# Design review of a nanobody against an Escherichia coli GGDEF domain-containing protein

Target sequence: MSENNGFCVFDIDGFKKINDSLGHLFGDEVLVRVVCLIKSSLPEESGNIYRLGGDEFAIIYRKSKACDLIEILNKVVSFNVGGLECSCSIGVSNSKECNYDNVKMKLLADERLYKSKEKGKKQITIS

Starting nanobody, numbered sequentially along the chain: EVQLVESGGGLVQAGGSLRLSCVASGINANLNTMAWYRQPPGNERDWVATIYDDKTDYADSVKGRFTVSRDNAKNTLYLQMNSLEPEDTATYYCWDIPNQIWGQGTLVTVSS

Here is the predicted structure of the unmutated complex.
Amino acid sequence: MSENNGFCVFDIDGFKKINDSLGHLFGDEVLVRVVCLIKSSLPEESGNIYRLGGDEFAIIYRKSKACDLIEILNKVVSFNVGGLECSCSIGVSNSKECNYDNVKMKLLADERLYKSKEKGKKQITIS
Amino acid sequence: EVQLVESGGGLVQAGGSLRLSCVASGINANLNTMAWYRQPPGNERDWVATIYDDKTDYADSVKGRFTVSRDNAKNTLYLQMNSLEPEDTATYYCWDIPNQIWGQGTLVTVSS
């Protein structure tokens, strides 16, 4: 029985500026690229990506190979669309540290997302 | 290094049309991801249009009146401007998004 599942939330750094500077169709391509990068690396049996709205995403990751989540997330920490360098800020939590409380997992991941932005964006916060 | 040169600006009556050109030159110059901006007198540069691959997008103020296109054989990006209004008066710039290079601009003046 897997006991320690992963949860992460992330958003695209400067997404409003991308839309304002390049139009919403280009912004949509950035969103599509994020989903493609995650789905190409996340086995369907291991988890899912969800769009929460705008440029915010969540991943629920069932532990079968715990180290793979960070490798997957690194694909969206820095990526390229049409020659433009893009990045995400990411917060990660796990069920064990949250005493298996889904509400606490979401709150902790949100707090860590904020820390990633506070530390200069384009990074993952996991502790 | 990529260089961009805009041309085709000038004085035109309201309701008229102009076609602007942006010629790209230099090693690895391409027109895959490009934008048009304009700077009205005394104001900041405003986004006008973007072309990415075969997709185009426009600012609300120019939708239906302006069309961006490109001719890869000539390394030229075009902005066809129809039904021009005095509010379209500005210096128009093309912008190479990957290389972050601006042209020197071409002035469009629309008289009432």

All structures and changes in binding described here were computed, and none was measured at the bench.

Mutant 1. Within the binder, changing tyrosine 52 to phenylalanine in CDR2 increased the predicted affinity over the starting design. Tyr52 had rested against the target's Phe26, Glu29 and Gly82, and Phe52 kept the first two contacts. This suggested that the hydroxyl was unnecessary, and that a plain aromatic ring better suited the nonpolar surface of Phe26. This mutant became the reference.

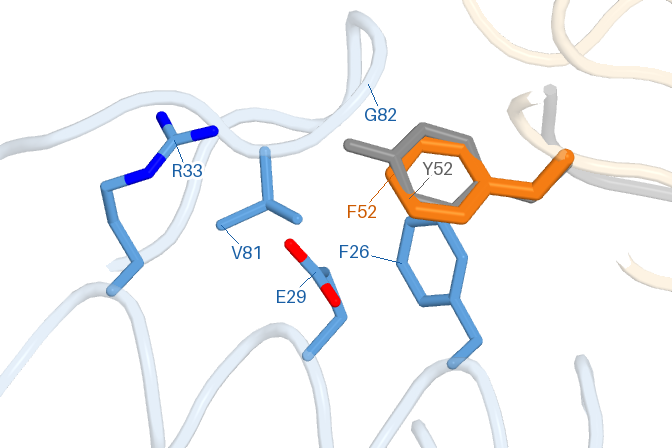
Tyrosine 52 to phenylalanine near the target's Phe26, Glu29, Arg33, Val81 and Gly82, with the old side chain gray, the new one orange and target residues blue. In every panel, a dashed line is a polar contact in that particular model; some don't hold up in repeat predictions, and the text doesn't count them.

Mutant 2. With threonine 50 to valine and aspartate 57 to serine in place, the target was predicted to be engaged far worse than by the reference. Both CDR2 residues had hydrogen-bonded to the target's backbone, Thr50 at Leu22 and Asp57 at His24 and Leu25. Valine has no hydroxyl, and serine is shorter than aspartate and uncharged, so either bond could have suffered. No reliable binding position emerged.

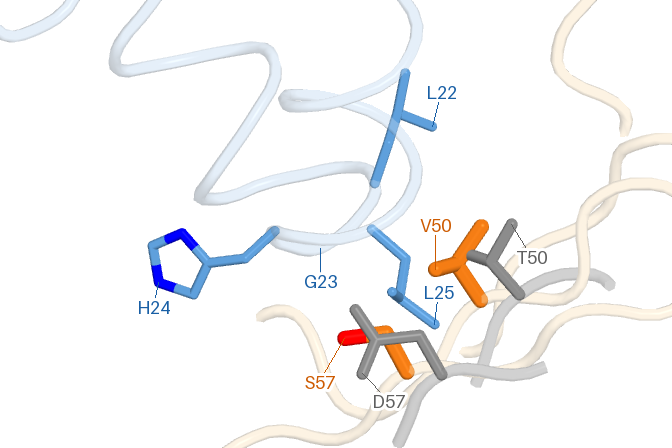
Threonine 50 to valine and aspartate 57 to serine, near target residues Leu22 to Leu25.

Mutant 3. As far as predicted binding went, combining lysine 55 to arginine, threonine 56 to isoleucine and aspartate 57 to isoleucine was highly detrimental. Lys55 had formed a salt bridge with the target's Glu29 and lain against its Leu25, which Thr56 only grazed. Arginine preserves the charge, whereas isoleucine cannot make Asp57's hydrogen bonds. That made position 57 the likeliest cause, although the complex was too uncertain to check.

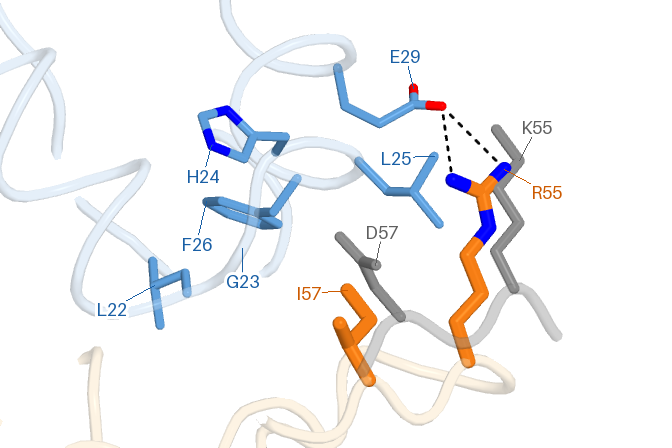
Lysine 55 to arginine and aspartate 57 to isoleucine, near target residues Leu22 to Phe26 and Glu29.

Mutant 4. When threonine 50 to aspartate and phenylalanine 52 to histidine were modeled, the complex was greatly destabilized and lost its defined arrangement. One edit put a charge where Thr50 had bonded to the backbone of the target's Leu22, and the other put a polar ring where Phe52 had met its Phe26. Either group may have been costly to remove from water.

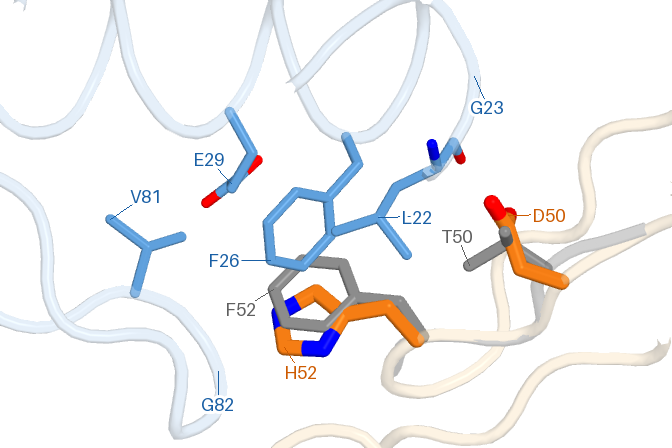
Threonine 50 to aspartate and phenylalanine 52 to histidine, overlaid on the reference pose near the target's Leu22, Phe26 and Glu29.

Mutant 5. Changing phenylalanine 52 to glycine sharply decreased the predicted affinity. The edit removed the whole side chain that had lain against the target's Phe26 and Glu29, and the binder could no longer be placed with confidence. As a lone edit it showed that Phe52 mattered, probably by covering that surface, though glycine may also have loosened CDR2.

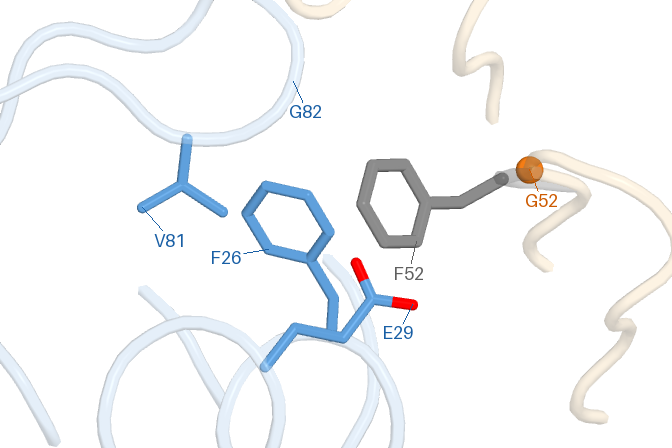
Phenylalanine 52 to glycine, near the target's Phe26, Glu29, Val81 and Gly82.

Mutant 6. With threonine 50 to asparagine, phenylalanine 52 to tyrosine and glutamine 100 to asparagine, modeled engagement was far worse than for the reference, with no dependable pose. Tyr52 had been tolerated in the starting design, and Gln100 in CDR3 had only brushed the target's Leu84. Suspicion therefore fell on Asn50, whose longer amide may not have reproduced threonine's bond to the target's Leu22.

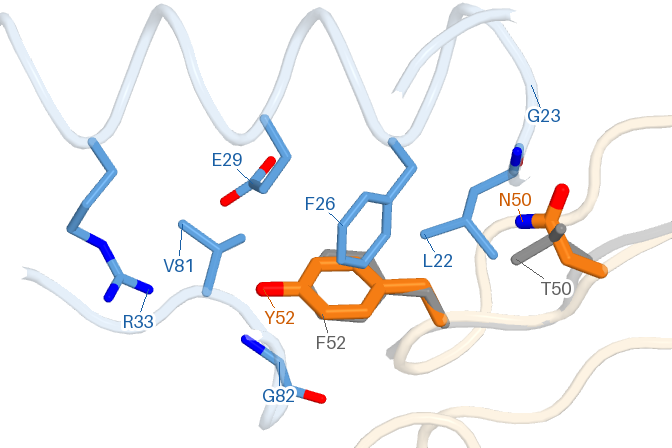
Threonine 50 to asparagine and phenylalanine 52 to tyrosine, overlaid on the reference pose near the target's Leu22, Phe26 and Glu29.

Mutant 7. Together, threonine 33 to isoleucine, phenylalanine 52 to leucine and lysine 55 to glutamate were very harmful to predicted binding. The edits removed the CDR1 hydroxyl that had bonded to the backbone of the target's Gly82, took the aromatic ring away from its Phe26, and reversed the charge facing its Glu29. Repulsion between the glutamates was plausible, but the pose was unresolved and no edit was isolated.

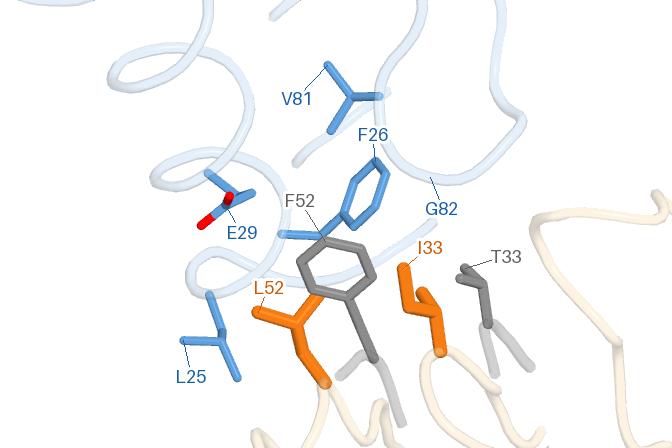
Threonine 33 to isoleucine and phenylalanine 52 to leucine, near the target's Phe26, Glu29 and Gly82.

Mutant 8. Modeling phenylalanine 52 to histidine, threonine 56 to tyrosine and aspartate 57 to serine left the complex much less stable, with no clear placement of the binder. His52 and Ser57 had each appeared in an earlier poor mutant. Weaker packing against the target's Phe26, or lost bonds to its His24 and Leu25, could have been responsible, as could the bulk of Tyr56.

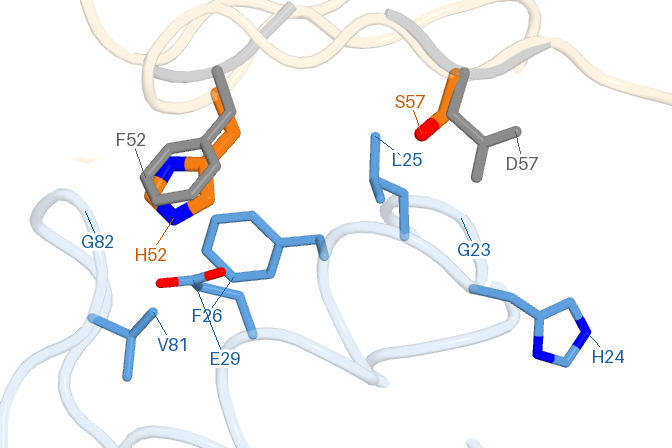
Phenylalanine 52 to histidine and aspartate 57 to serine, overlaid on the reference pose near the target's His24, Leu25, Phe26 and Glu29.

Mutant 9. Changing aspartate 53 to arginine, isoleucine 97 to valine and glutamine 100 to asparagine increased the predicted affinity. Asp53 in CDR2 had made no lasting contact, whereas Arg53 formed a salt bridge with the target's Glu29, despite lying near the target's like-charged Arg33. Val97 in CDR3 kept Ile97's contact with the target's Leu22 and added Leu84, while Asn100 lost Gln100's faint contact.

Elsewhere, the binder's Thr33 shifted its packing from the target's Gly82 to Phe26, and Thr50 gained packing against Leu22. Better charge pairing or a snugger fit could have explained the gain, and all three edits went into the new reference.

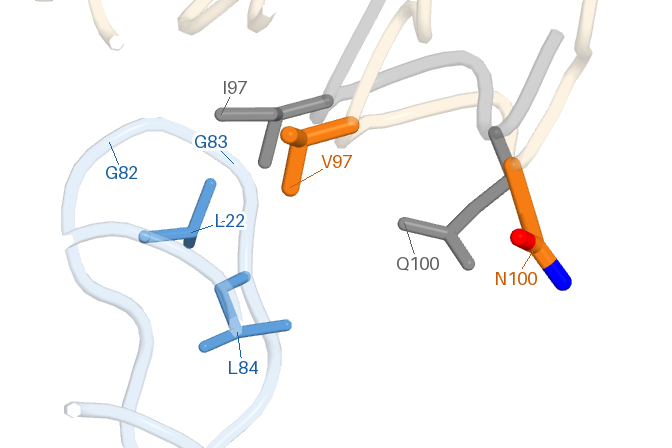
Isoleucine 97 to valine and glutamine 100 to asparagine, near the target's Leu22, Gly82, Gly83 and Leu84.

Mutant 10. With threonine 56 to phenylalanine and aspartate 57 to valine in place, the target was predicted to be engaged much more poorly, and no pose was trustworthy. Thr56 had hardly met the target's Leu25, so Asp57's backbone bonds were the more obvious loss. Added hydrophobic surface beside Leu25 apparently could not replace them.

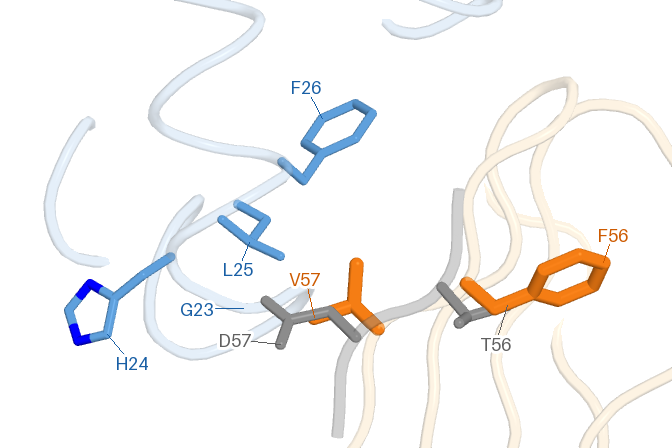
Threonine 56 to phenylalanine and aspartate 57 to valine, near target residues Gly23 to Phe26.

Mutant 11. For predicted binding, the combination of threonine 50 to leucine, phenylalanine 52 to asparagine and tryptophan 95 to leucine was severely detrimental. Thr50 and the CDR3 residue Trp95 had both contacted the target's Leu22, while Phe52 had covered its Leu25, Phe26 and Glu29. A hydroxyl and two aromatic rings were removed at once, and the uncertain complex could not show which mattered most.

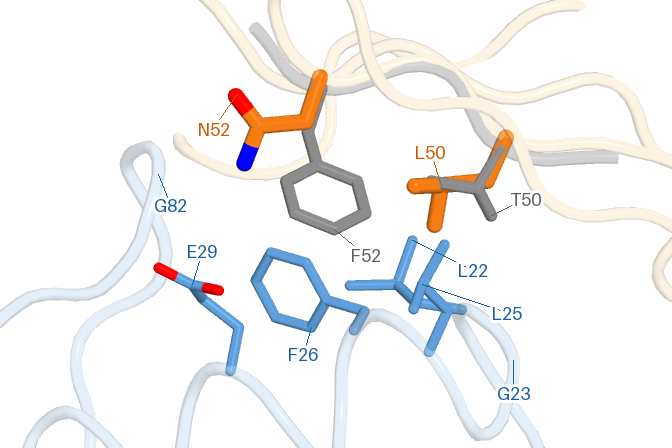
Threonine 50 to leucine and phenylalanine 52 to asparagine, overlaid on the reference pose near the target's Leu22, Leu25, Phe26 and Glu29.

Mutant 12. When threonine 33 to serine and threonine 56 to tyrosine were modeled, the complex was strongly destabilized. Ser33 kept the hydrogen bond to the target's Gly82 but, lacking a methyl group, no longer touched its Phe26. Tyr56 skimmed the target's Leu25 just as Thr56 had. Arg53 lost its salt bridge, and Phe52 traded the target's Leu25 for Gly82. These modest shifts did not clearly explain so large a drop.

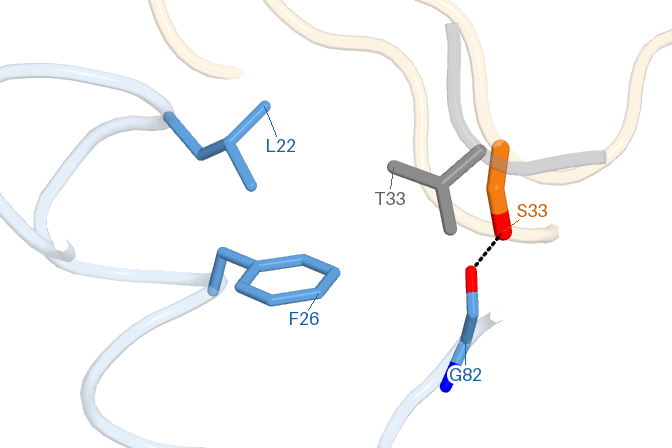
Threonine 33 to serine, near the target's Leu22, Phe26 and Gly82.

Mutant 13. Changing alanine 35 to leucine, listed here with CDR1, greatly decreased the predicted affinity and left the binding position in doubt. Ala35 had made only glancing contact with the target's Leu22. The binder's Trp47, Thr50 and Trp95 already surrounded that residue, so there was probably no room for a larger side chain.

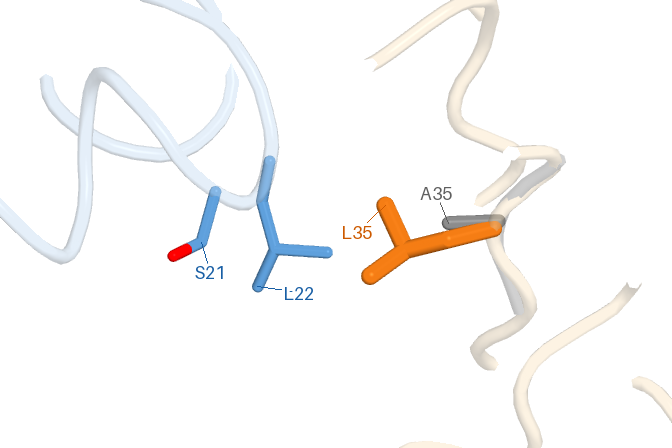
Alanine 35 to leucine, overlaid on the reference pose near the target's Ser21 and Leu22.

Mutant 14. With asparagine 32 to aspartate in CDR1, the target was predicted to be engaged about as well as by the reference. Neither side chain made a persistent contact, which probably explained why the charge mattered little. The binder's Thr33 lost its packing against the target's Phe26 without evident cost. The edit was not retained.

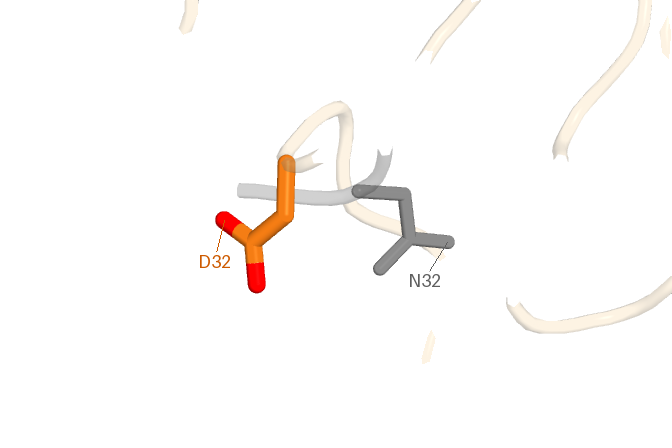
Asparagine 32 to aspartate, with no target residue near enough to be drawn.

Mutant 15. Pairing threonine 33 to leucine with arginine 53 to glycine was beneficial to predicted binding. Leu33 lay against the target's Phe26 but gave up the hydrogen bond to Gly82, and Gly53 gave up both the salt bridge to the target's Glu29 and the proximity to its Arg33. Phe52 left the target's Leu25 and gained Val81 and Gly82, while Lys55 added packing against Glu29.

Neither lost polar contact was therefore essential. More nonpolar coverage, relief of repulsion or a more flexible CDR2 may have outweighed them, but the edits were not separated. Both were carried into the new reference.

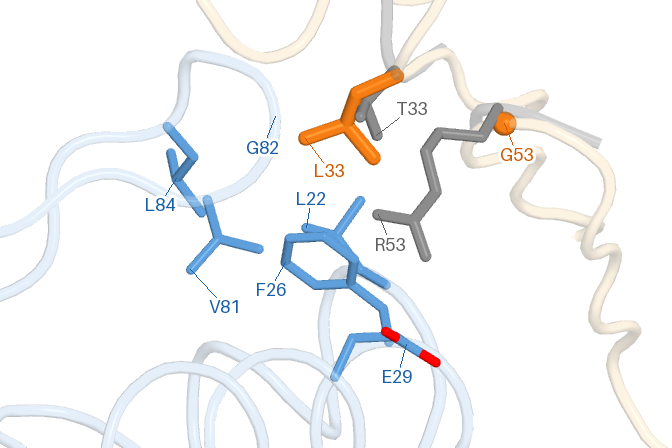
Threonine 33 to leucine and arginine 53 to glycine, near the target's Phe26, Glu29, Val81 and Gly82.

Mutant 16. When leucine 33 to tyrosine was modeled, the complex was heavily destabilized and had no settled pose. Leu33 had fitted against the target's Phe26. A long, rigid ring was probably too large for a space that had accommodated threonine and leucine.

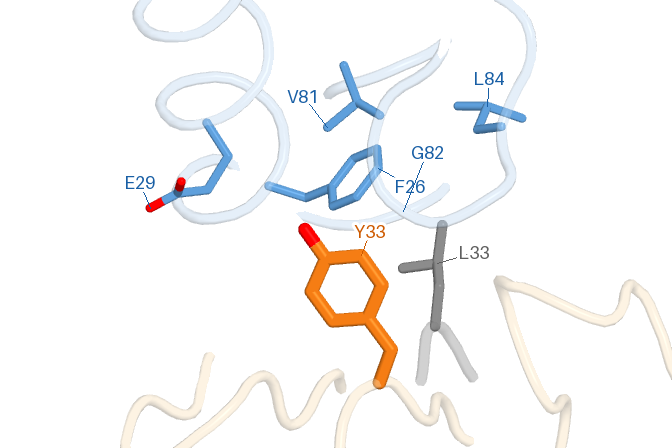
Leucine 33 to tyrosine, near the target's Phe26, Val81, Gly82 and Leu84.

Mutant 17. Changing threonine 50 to phenylalanine and proline 98 to glutamine decreased the predicted affinity steeply, and no convincing complex formed. Phenylalanine could not supply Thr50's hydrogen bond to the target's Leu22 and may have crowded it. Pro98 in CDR3 had rested on the target's Gly83, so losing that compact ring may also have contributed.

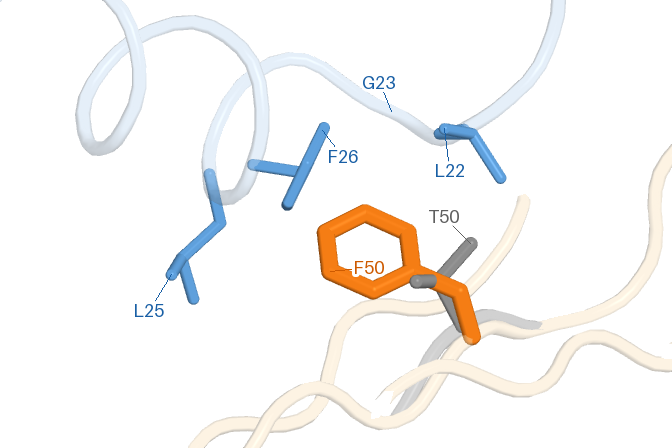
Threonine 50 to phenylalanine, overlaid on the reference pose near the target's Leu22, Gly23, Leu25 and Phe26.

Mutant 18. With aspartate 57 to lysine in place, predicted engagement was far worse than for the reference, and the pose was unreliable. Asp57 had probably accepted hydrogen bonds from the backbone NH groups of the target's His24 and Leu25, which lysine cannot do. This lone edit agreed with the poor mutants carrying serine, isoleucine or valine there.

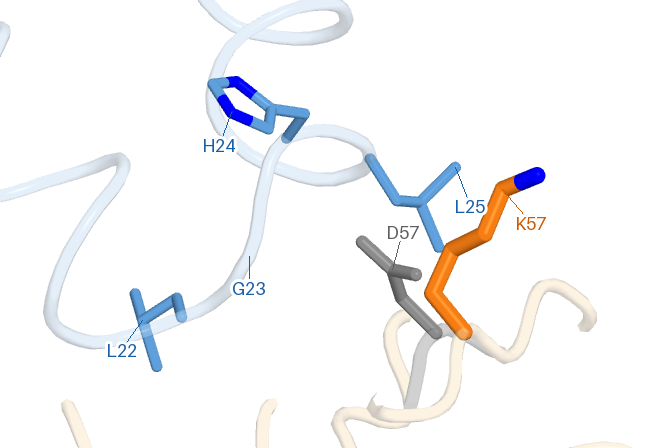
Aspartate 57 to lysine, near target residues Leu22 to Leu25.

Mutant 15 was the best design overall, with a confidently modeled interface and far better predicted binding than the start. It differed from the start at Leu33, Phe52, Gly53, Val97 and Asn100.

Final sequence: EVQLVESGGGLVQAGGSLRLSCVASGINANLNLMAWYRQPPGNERDWVATIFGDKTDYADSVKGRFTVSRDNAKNTLYLQMNSLEPEDTATYYCWDVPNNIWGQGTLVTVSS

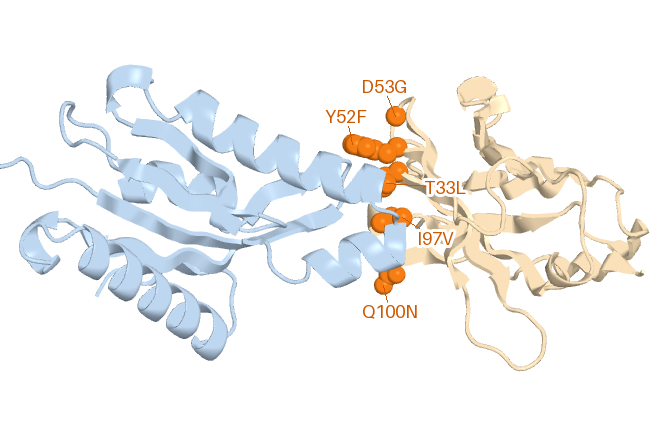
The final complex, with the target pale blue, the binder pale orange and side chains that differ from the start shown as orange spheres.

The predictions favored a binder that enclosed the target's Leu22 and bonded to the backbone around it. Framework Trp47, together with Thr50, Trp95 and Val97, supplied the packing, and a small residue at binder position 35 appeared to leave the necessary room. The hydrogen bonds ran from framework Tyr37 to the target's Ser21, from Thr50 to its Leu22, and from Asp57 to its His24 and Leu25. Every mutant that replaced Thr50 or Asp57 fared far worse, although Thr50 was never changed alone.

Around the target's Phe26, the predictions favored phenylalanine at binder position 52 and a medium-sized aliphatic residue, leucine, at 33. Lys55 provided a positive partner for the target's Glu29, a second one at position 53 was dispensable, and Pro98 covered the target's Gly83. The clearest things to avoid were extra bulk at 35, tyrosine at 33, an empty position 52 and a positive charge in place of Asp57.